The target was the putative HTH-type transcriptional regulator YfiR from Candidatus Thorarchaeota.

Target sequence: MPKVVPEYKEKARRSIIESAAQVFAEKGYHKTKMDDIAEKLGVSKGAIYQYFKSKEQIFVEVIDFFMQFKKDEVMSIILSDNPMRIASAEFLEMKIDRALHTQSFGLDLFLEAARNESLRERMAEKYQKIYDEFIGHTEELKEKGVIKKDAEVGVVWRGIVALRDGLISSILLGVNVSDVIETWVKITNMLLKEVLVEVENK

Starting minibinder: MSFKEKLKKVLEEFPDEDKEYLEEQLKKFFGEDYNEDPEEELKKKFKKNFPGYGDKDDKEVIEKFKDFIFMYLFYKKK

Predicted starting complex, target first:
């Protein structure tokens, strides 16, 4: 008998990642236990252990899932008729709202990476893969005339990501939201103009 | 099974209130009358939103679509 294709296993892994993301958003990474994820999914803890050995392993996969979504979302905007939307106030407002809705569990990644070399290595591999995929897409966009051929896309991208994360985090320290939005719009606009070929608005 | 049928089958798995929201998102991506688009036009619109998946088989494209549905509902339900 040929081996059964594990579509049901793929669905099970996906369900665990999705349930874990919801629990992390509700309780934060540190307060979340494997029992919480099992309860959310309606299965035993043993069923989860068939796919993941630890909360840490699940967390890495959740973060990777979110990074893939964010990469694809940005690429969709760059390919649209208004790629400068990334520099808009509306774009950062959406990111702020999403951070508040998830108790900023993405920040837990930095705390855990500072304390856990194994987690850093796992996340470094995931991050590098996403970065390489993003850069690969932008090379195609240079050939199409969307992105300037000599643009330092990697430098600009890392700068924009760092700015976004820093600005959102500063709100937690009481920095005025309107100042955060103003900074985002002005700096990101300048950076994107160094990368994107100017397109007439319609 | 066609790409359009696979897409609709994915949406049937959700409660009625979520289906309404998801239909709204699909109209934003594919247009108000997307149900009337030919298969190839729907695929073209999908590929525009998910660069790098245009050469993948329908199964992989549908799985990516499920990822986006989850994220939209995830950010809605707070």
């Amino acid at each position: 008998m040929p081996k059964v294709v594990p579509e049901y296993k793929e669905k099970a892994r996906r369900s665990i990642i999705e349930s874990a993301a919801q629990v992390f958003a509700e309780k934060g990474y540190h307060k979340t236990k494997m029992d919480d994820i099992a309860e959310k999914l309606g299965v035993s803890k043993g069923a989860i252990y068939q796919y993941f050995k630890s909360k840490e392993q699940i967390f890495v996969e959740v973060i990777d899932f979110f990074m893939q979504f964010k990469k694809d979302e940005v690429m969709s905007i760059i390919l649209s008729d208004n790629p400068m939307r990334i520099a808009s106030a509306e774009f950062l407002e959406m990111k702020i709202d999403r951070a508040l809705h998830t108790q900023s569990f993405g920040l837990d990644l930095f705390l855990e990476a500072a304390r856990n070399e194994s987690l850093r290595e796992r996340m470094a591999e995931k991050y590098q893969k996403i970065y390489d995929e993003f850069i690969g897409h932008t090379e195609e966009l240079k050939e199409k005339g969307v992105i300037k051929k000599d643009a330092e896309v990697g430098v600009v991208w890392r700068g924009i990501v760092a700015l976004r994360d820093g600005l959102i985090s500063s709100i937690l320290l009481g920095v005025n939201v309107s100042d955060v939005i103003e900074t985002w719009v002005k700096i990101t606009n300048m950076l994107l103009k160094e990368v994107l070929v100017e397109v007439e608005n319609k | 099974m066609s790409f359009k049928e696979k897409l609709k089958k994915v949406l049937e798995e959700f409660p009625d209130e979520d289906k309404e929201y998801l239909e709204e998102q699909l109209k934003k991506f594919f247009g108000e009358d997307y149900n009337e688009d030919p298969e190839e036009e729907l695929k073209k619109k999908f590929k525009k939103n998910f660069p790098g998946y245009g050469d993948k088989d329908d199964k992989e494209v549908i799985e990516k679509f499920k990822d986006f549905i989850f994220m939209y509902l995830f950010y809605k339900k707070k």

Every structure and every change in binding described here was computed, and none was measured at the bench.

The first trial, N49I+P51T+V61L+M71G, strengthened predicted binding and became the current lead. In the binder's third helix, I49 traded a hydrogen bond to target S76 for packing against D72 and S76, while T51 gave up proline's contact with target M75. In the fourth helix, position 61 stayed out of contact, and G71 lost most of methionine's packing against target F65, F66 and F69. Binder F29 and Y53 gained contacts, so the helices may have settled differently, though no single replacement could be credited.

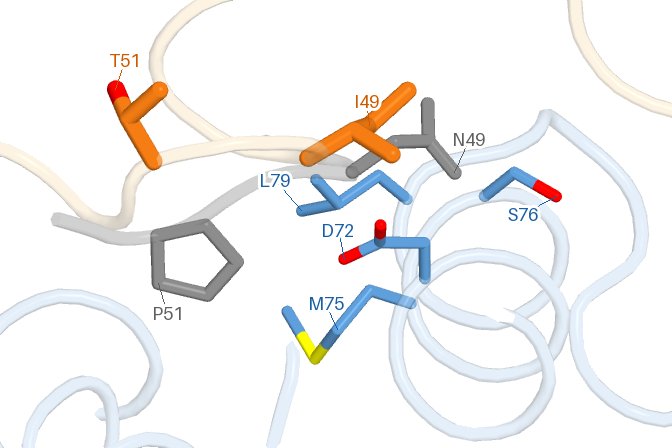
N49I+P51T near target D72, M75 and S76, with old side chains in gray overlaid on the new pose, new ones in orange and target residues in blue. Each close-up shows one of several predicted models, with close polar atoms joined by dashes; the discussion ignores those that don't recur across predictions.

K59R+F70I, both in the fourth helix, lowered predicted affinity. Position 59 only grazed the target with either side chain. I70 kept the phenylalanine's partners, target E18 and F65, and added R14. Elsewhere one salt bridge formed, another broke, and binder Y53 left target E140, so the contacts offered no clear cause.

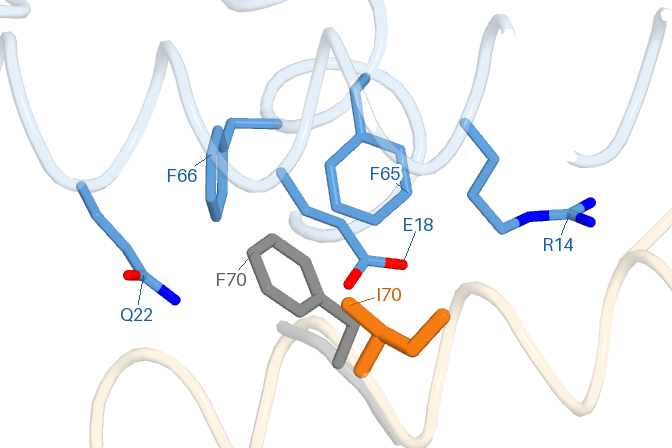
F70I beside target R14, E18 and F65.

With F50D+Y53E, the design was less likely to bind, by the model. Binder F50, in the third helix, had rested against target D72, and Y53, in the following loop, against H137 and E140. Neither new side chain held a contact, plausibly because carboxylates were unwelcome beside the target's own acids.

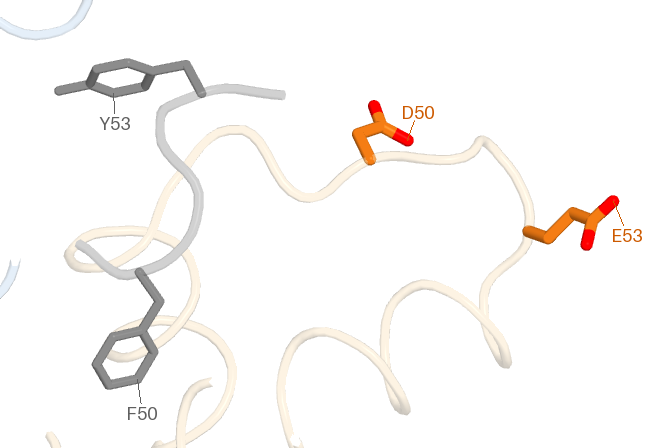
F50D+Y53E, with the old binder overlaid on the new pose.

Predicted binding was much weaker after K66G+G71S, and the model could not place the binder reliably. Both fourth-helix residues had only brushed the target, so lost contacts explained little. Glycine at 66 may have loosened the helix, or serine at 71 may have put a hydroxyl too near the target's aromatic rings.

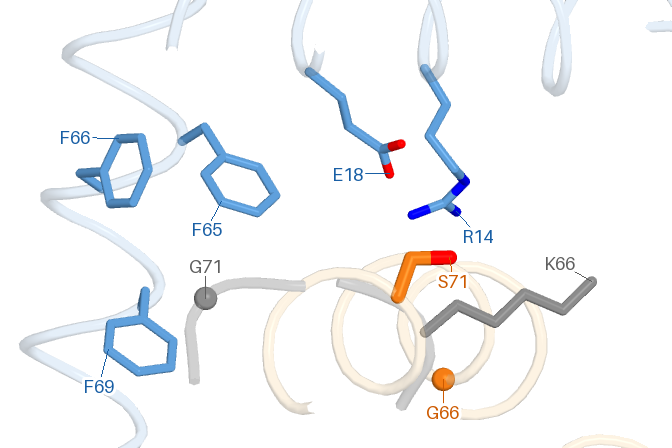
K66G+G71S on the current lead's pose, near target R14, F65 and F69.

F50H+Y53L+E63Q+F68K also lowered predicted affinity sharply, leaving no dependable pose. It removed three aromatic contact residues and the charge with which binder E63 paired with target R14. Lysine was probably a poor substitute for F68 against target F69, but the four effects could not be separated.

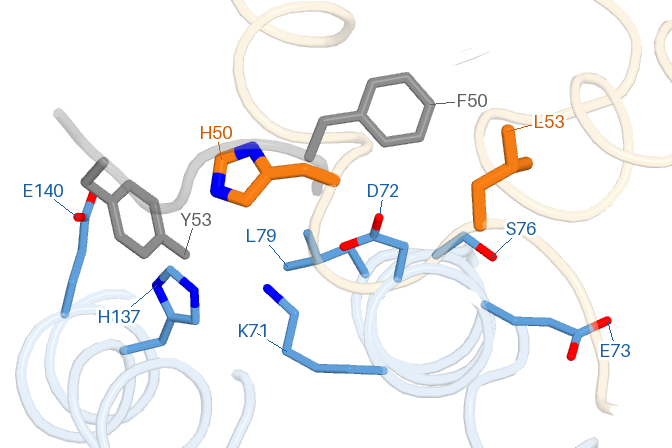
F50H+Y53L on the current lead's pose, near target D72, H137 and E140.

Y53S+F70R left predicted binding about the same and was not kept. The loop lost its packing against target H137 and E140. R70 formed a salt bridge with target E18 but sat near the like charge of R14, and binder K48 paired with target E140. Gains and losses may have cancelled, and neither original ring appeared indispensable.

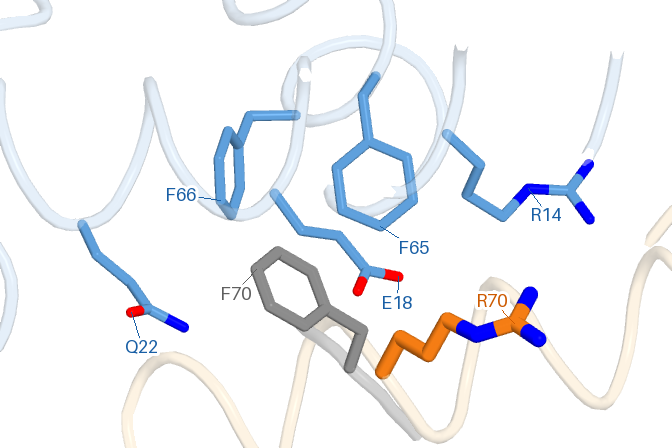
F70R beside target R14, E18 and F65.

D67A+Y75D, in the fourth helix, was expected to hurt badly. A67 still touched target F65 but could not form aspartate's salt bridge with R14. Binder Y75 had lain against target F66, F69, R98 and T102, whereas D75 reached only R98. The new salt bridge there apparently did not repay the lost aromatic packing.

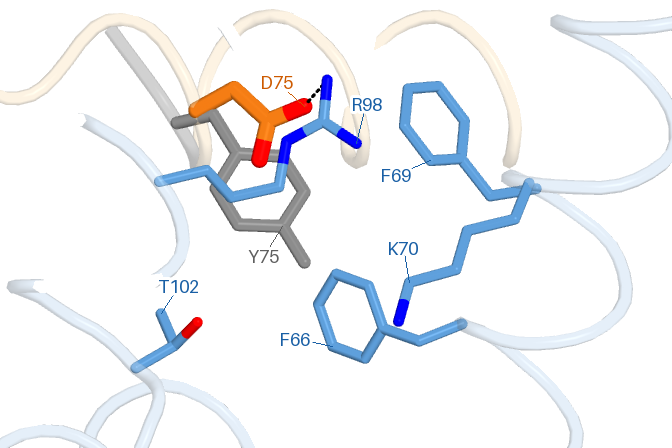
Y75D among target F66, F69, R98 and T102.

F29L+Y75D made the design far less likely to bind, by the model, and its placement became uncertain. In the second helix, binder F29 had covered target E73, S76 and I77. The recurrence of Y75D pointed to the tyrosine's importance, although that replacement was never tried alone.

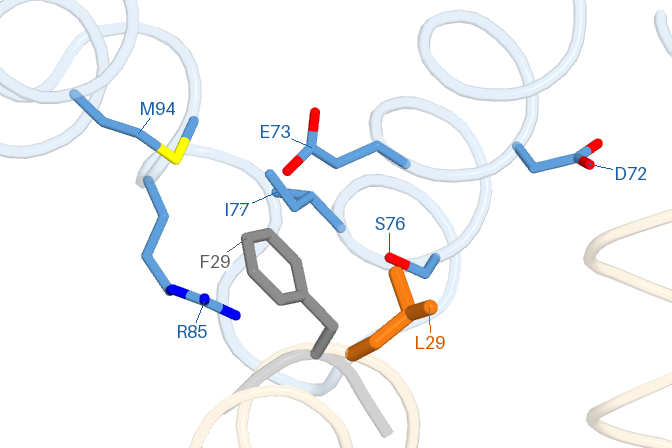
F29L on the current lead's pose, near target E73, S76 and I77.

D67S+Y72L raised predicted affinity, and both fourth-helix replacements entered the current lead. S67 gave up the salt bridge with target R14, and L72 kept tyrosine's packing against target F69 without its hydrogen bond to E73. These losses did not explain the gain, though partly buried polar groups can cost more in shed water than their bonds return. The result also suggested that the broken R14 bridge had not been the main trouble with D67A+Y75D.

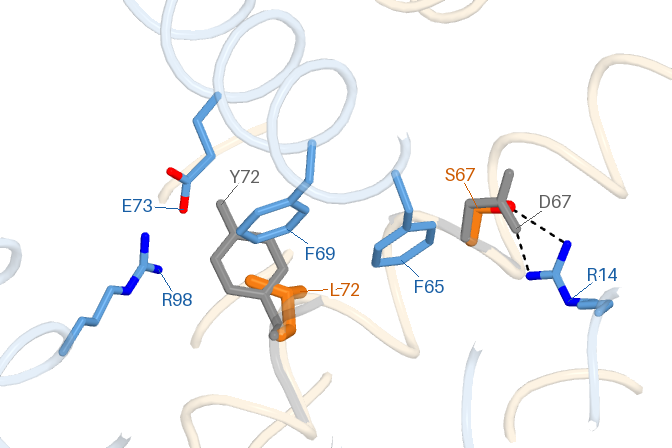
D67S+Y72L near target R14, F65, F69 and E73.

L72E+F74I greatly weakened predicted binding, and no trustworthy pose emerged. Binder F74, late in the fourth helix, had occupied a site lined by target A21, Q22, A25, F66, T102 and F105. Isoleucine probably filled it poorly, while glutamate at 72 would have brought a charge to the ring of target F69.

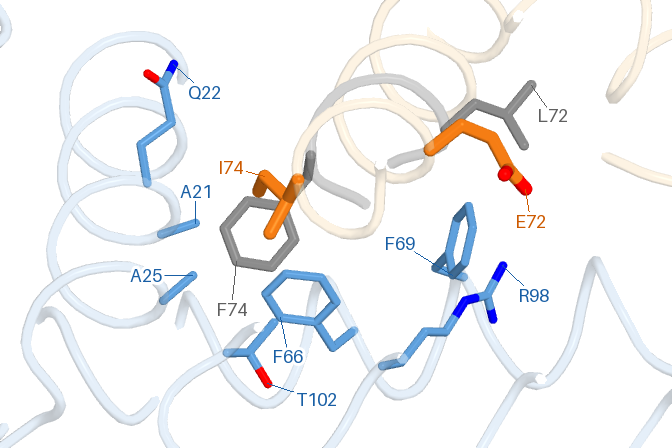
L72E+F74I among target A21, Q22, F66 and F69.

F29W+F68L was expected to help and was carried into the current lead. The larger ring of W29 retained target E73 and S76 and extended to F69 and D72. In the fourth helix, L68 kept target F69 but released D72 and E73. The two changes may have been complementary, with the smaller side chain making room for the larger.

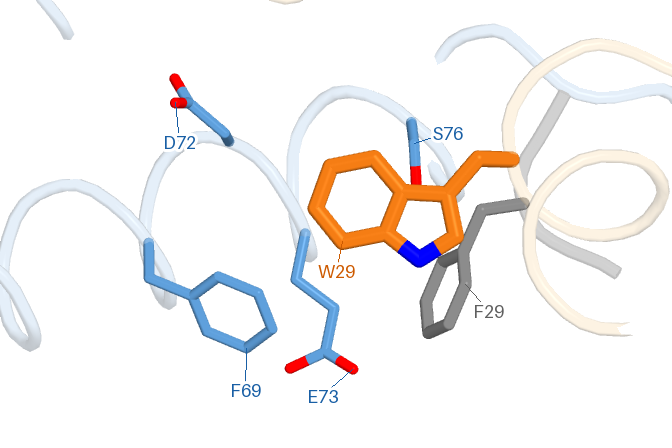
F29W beside target F69, D72, E73 and S76.

Predicted affinity was far lower with L72F+K77M, for which the model found no convincing arrangement. Methionine could not maintain the salt bridge from binder K77, in the terminal loop, to target D97. Phenylalanine at 72 might also have crowded target F69 now that W29 lay against it, although tyrosine had fitted there earlier.

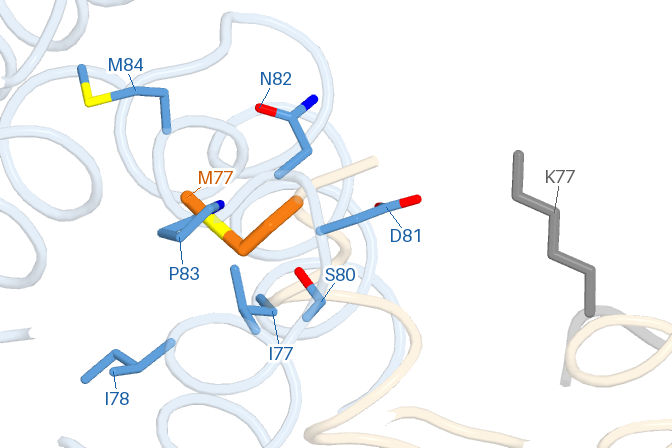
K77M on the current lead's pose, with target I77, S80 and D81.

K48I+F70Y+L72W+F74V made predicted binding much weaker. I48, in the third helix, gained contacts with target L79 and H137, and W72 still met F69. However, Y70 lost target A21 and F65, and the short V74 no longer reached A25, T102 or F105. Poorer filling of this largely nonpolar surface was a likely cause.

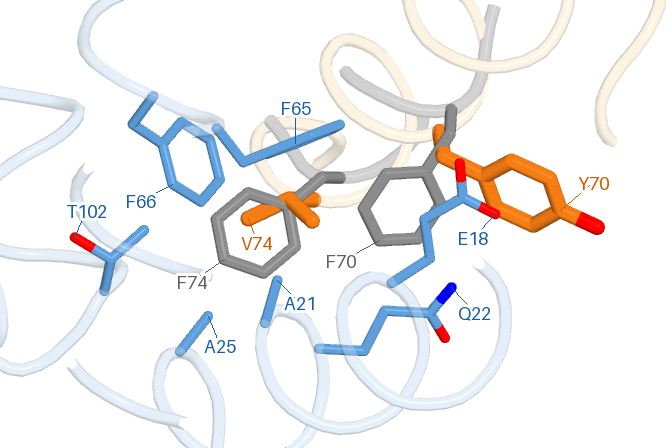
F70Y+F74V among target E18, A21, F65 and F66.

By the model, W29N+I49F+S67N+L72Y was far less likely to bind, and its pose was unresolved. Asparagine could hardly have matched the tryptophan's broad coverage. The other replacements enlarged side chains already in contact, including S67, which by then hydrogen-bonded to target R14, so crowding may have contributed.

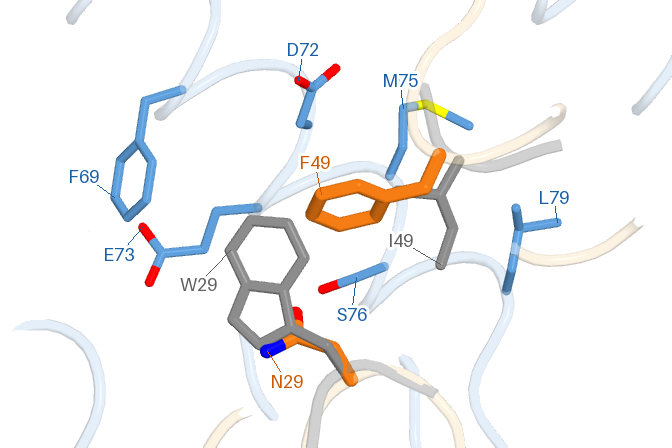
W29N+I49F on the current lead's pose, near target F69, D72 and S76.

F70W+F74L lowered predicted affinity. W70 gained a hydrogen bond to target E18 but left A21 and F65, and L74 retained only target Q22 and F66. As with valine, an aliphatic side chain at 74 seemed unable to span the site as the flat ring had.

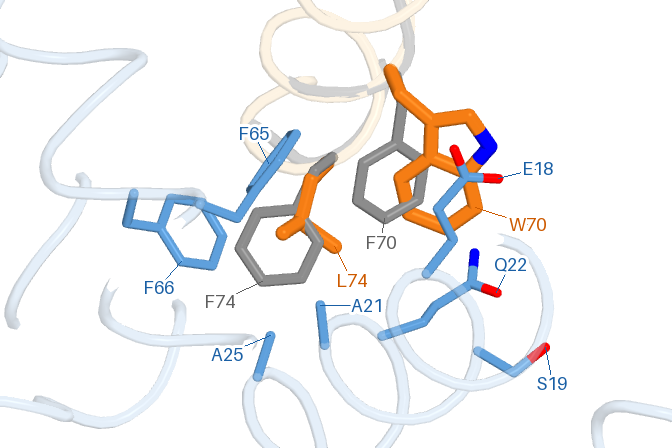
F70W+F74L near target E18, Q22, F65 and F66.

K66Q+F70M+L72V+F74M was expected to hurt severely and yielded no reliable complex. Binder K66 had scarcely reached target R14, so suspicion fell mainly on the nonpolar face of the fourth helix, where flexible methionines replaced two rigid rings and valine shortened the reach toward target F69.

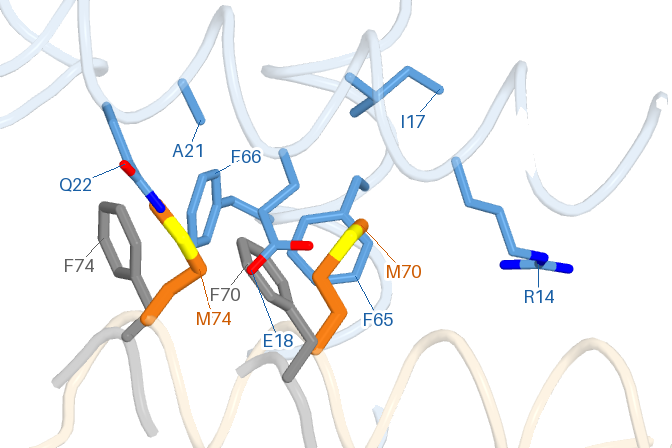
F70M+F74M near target E18, A21, F65 and F66.

W29F+I49M weakened predicted binding. F29 kept target E73 and S76 but lost F69 and D72, and M49 also let go of D72. This fitted the idea that, with leucine at 68, the binder relied on tryptophan to cover that stretch of target helix.

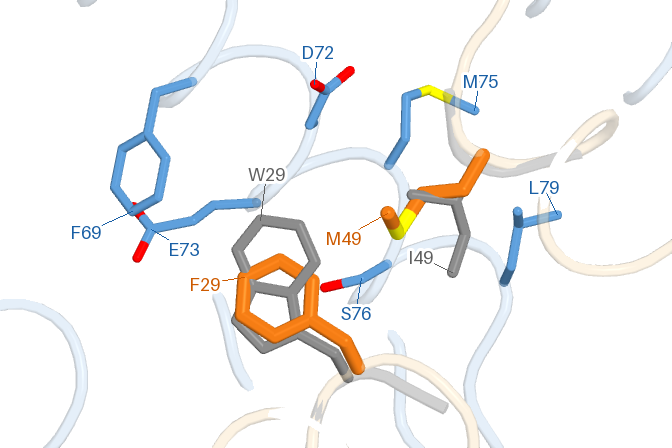
W29F+I49M beside target F69, D72, E73 and S76.

The best design was therefore the one reached with F29W+F68L. It carried F29W+N49I+P51T+V61L+D67S+F68L+M71G+Y72L, with a confidently modelled interface and far stronger predicted binding than the start.

Final minibinder: MSFKEKLKKVLEEFPDEDKEYLEEQLKKWFGEDYNEDPEEELKKKFKKIFTGYGDKDDKELIEKFKSLIFGLLFYKKK

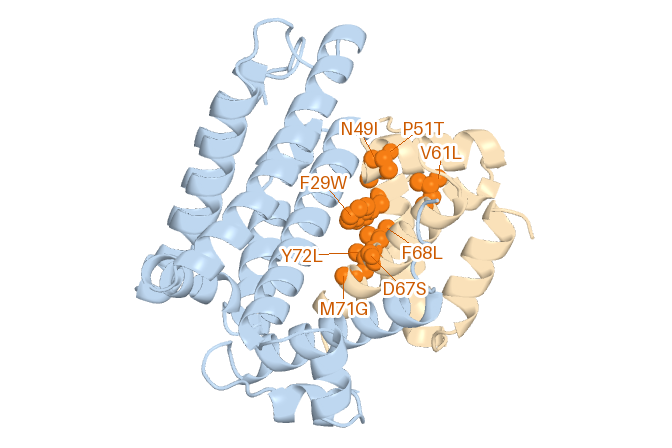
The final complex, with the target in pale blue, the binder in pale orange and side chains that differ from the start as orange spheres.

The predictions favored a binder that laid a nonpolar helix face across target F65, F66 and F69. Aromatic rings at binder F74 and Y75 appeared to anchor it, since every trial replacing either fared worse, though always alongside other changes. Around them, the preferred combination was phenylalanine at 70, leucines at 68 and 72, and small residues at 67 and 71, with W29 and I49 covering the target helix near D72 and S76. Charge pairs remained at the two ends, binder E63 with target R14 and binder K77 with target D97. The predictions disfavored designs with aliphatic side chains at 74, a smaller residue at 29, or acids in place of the packing residues at 50, 53, 72 and 75.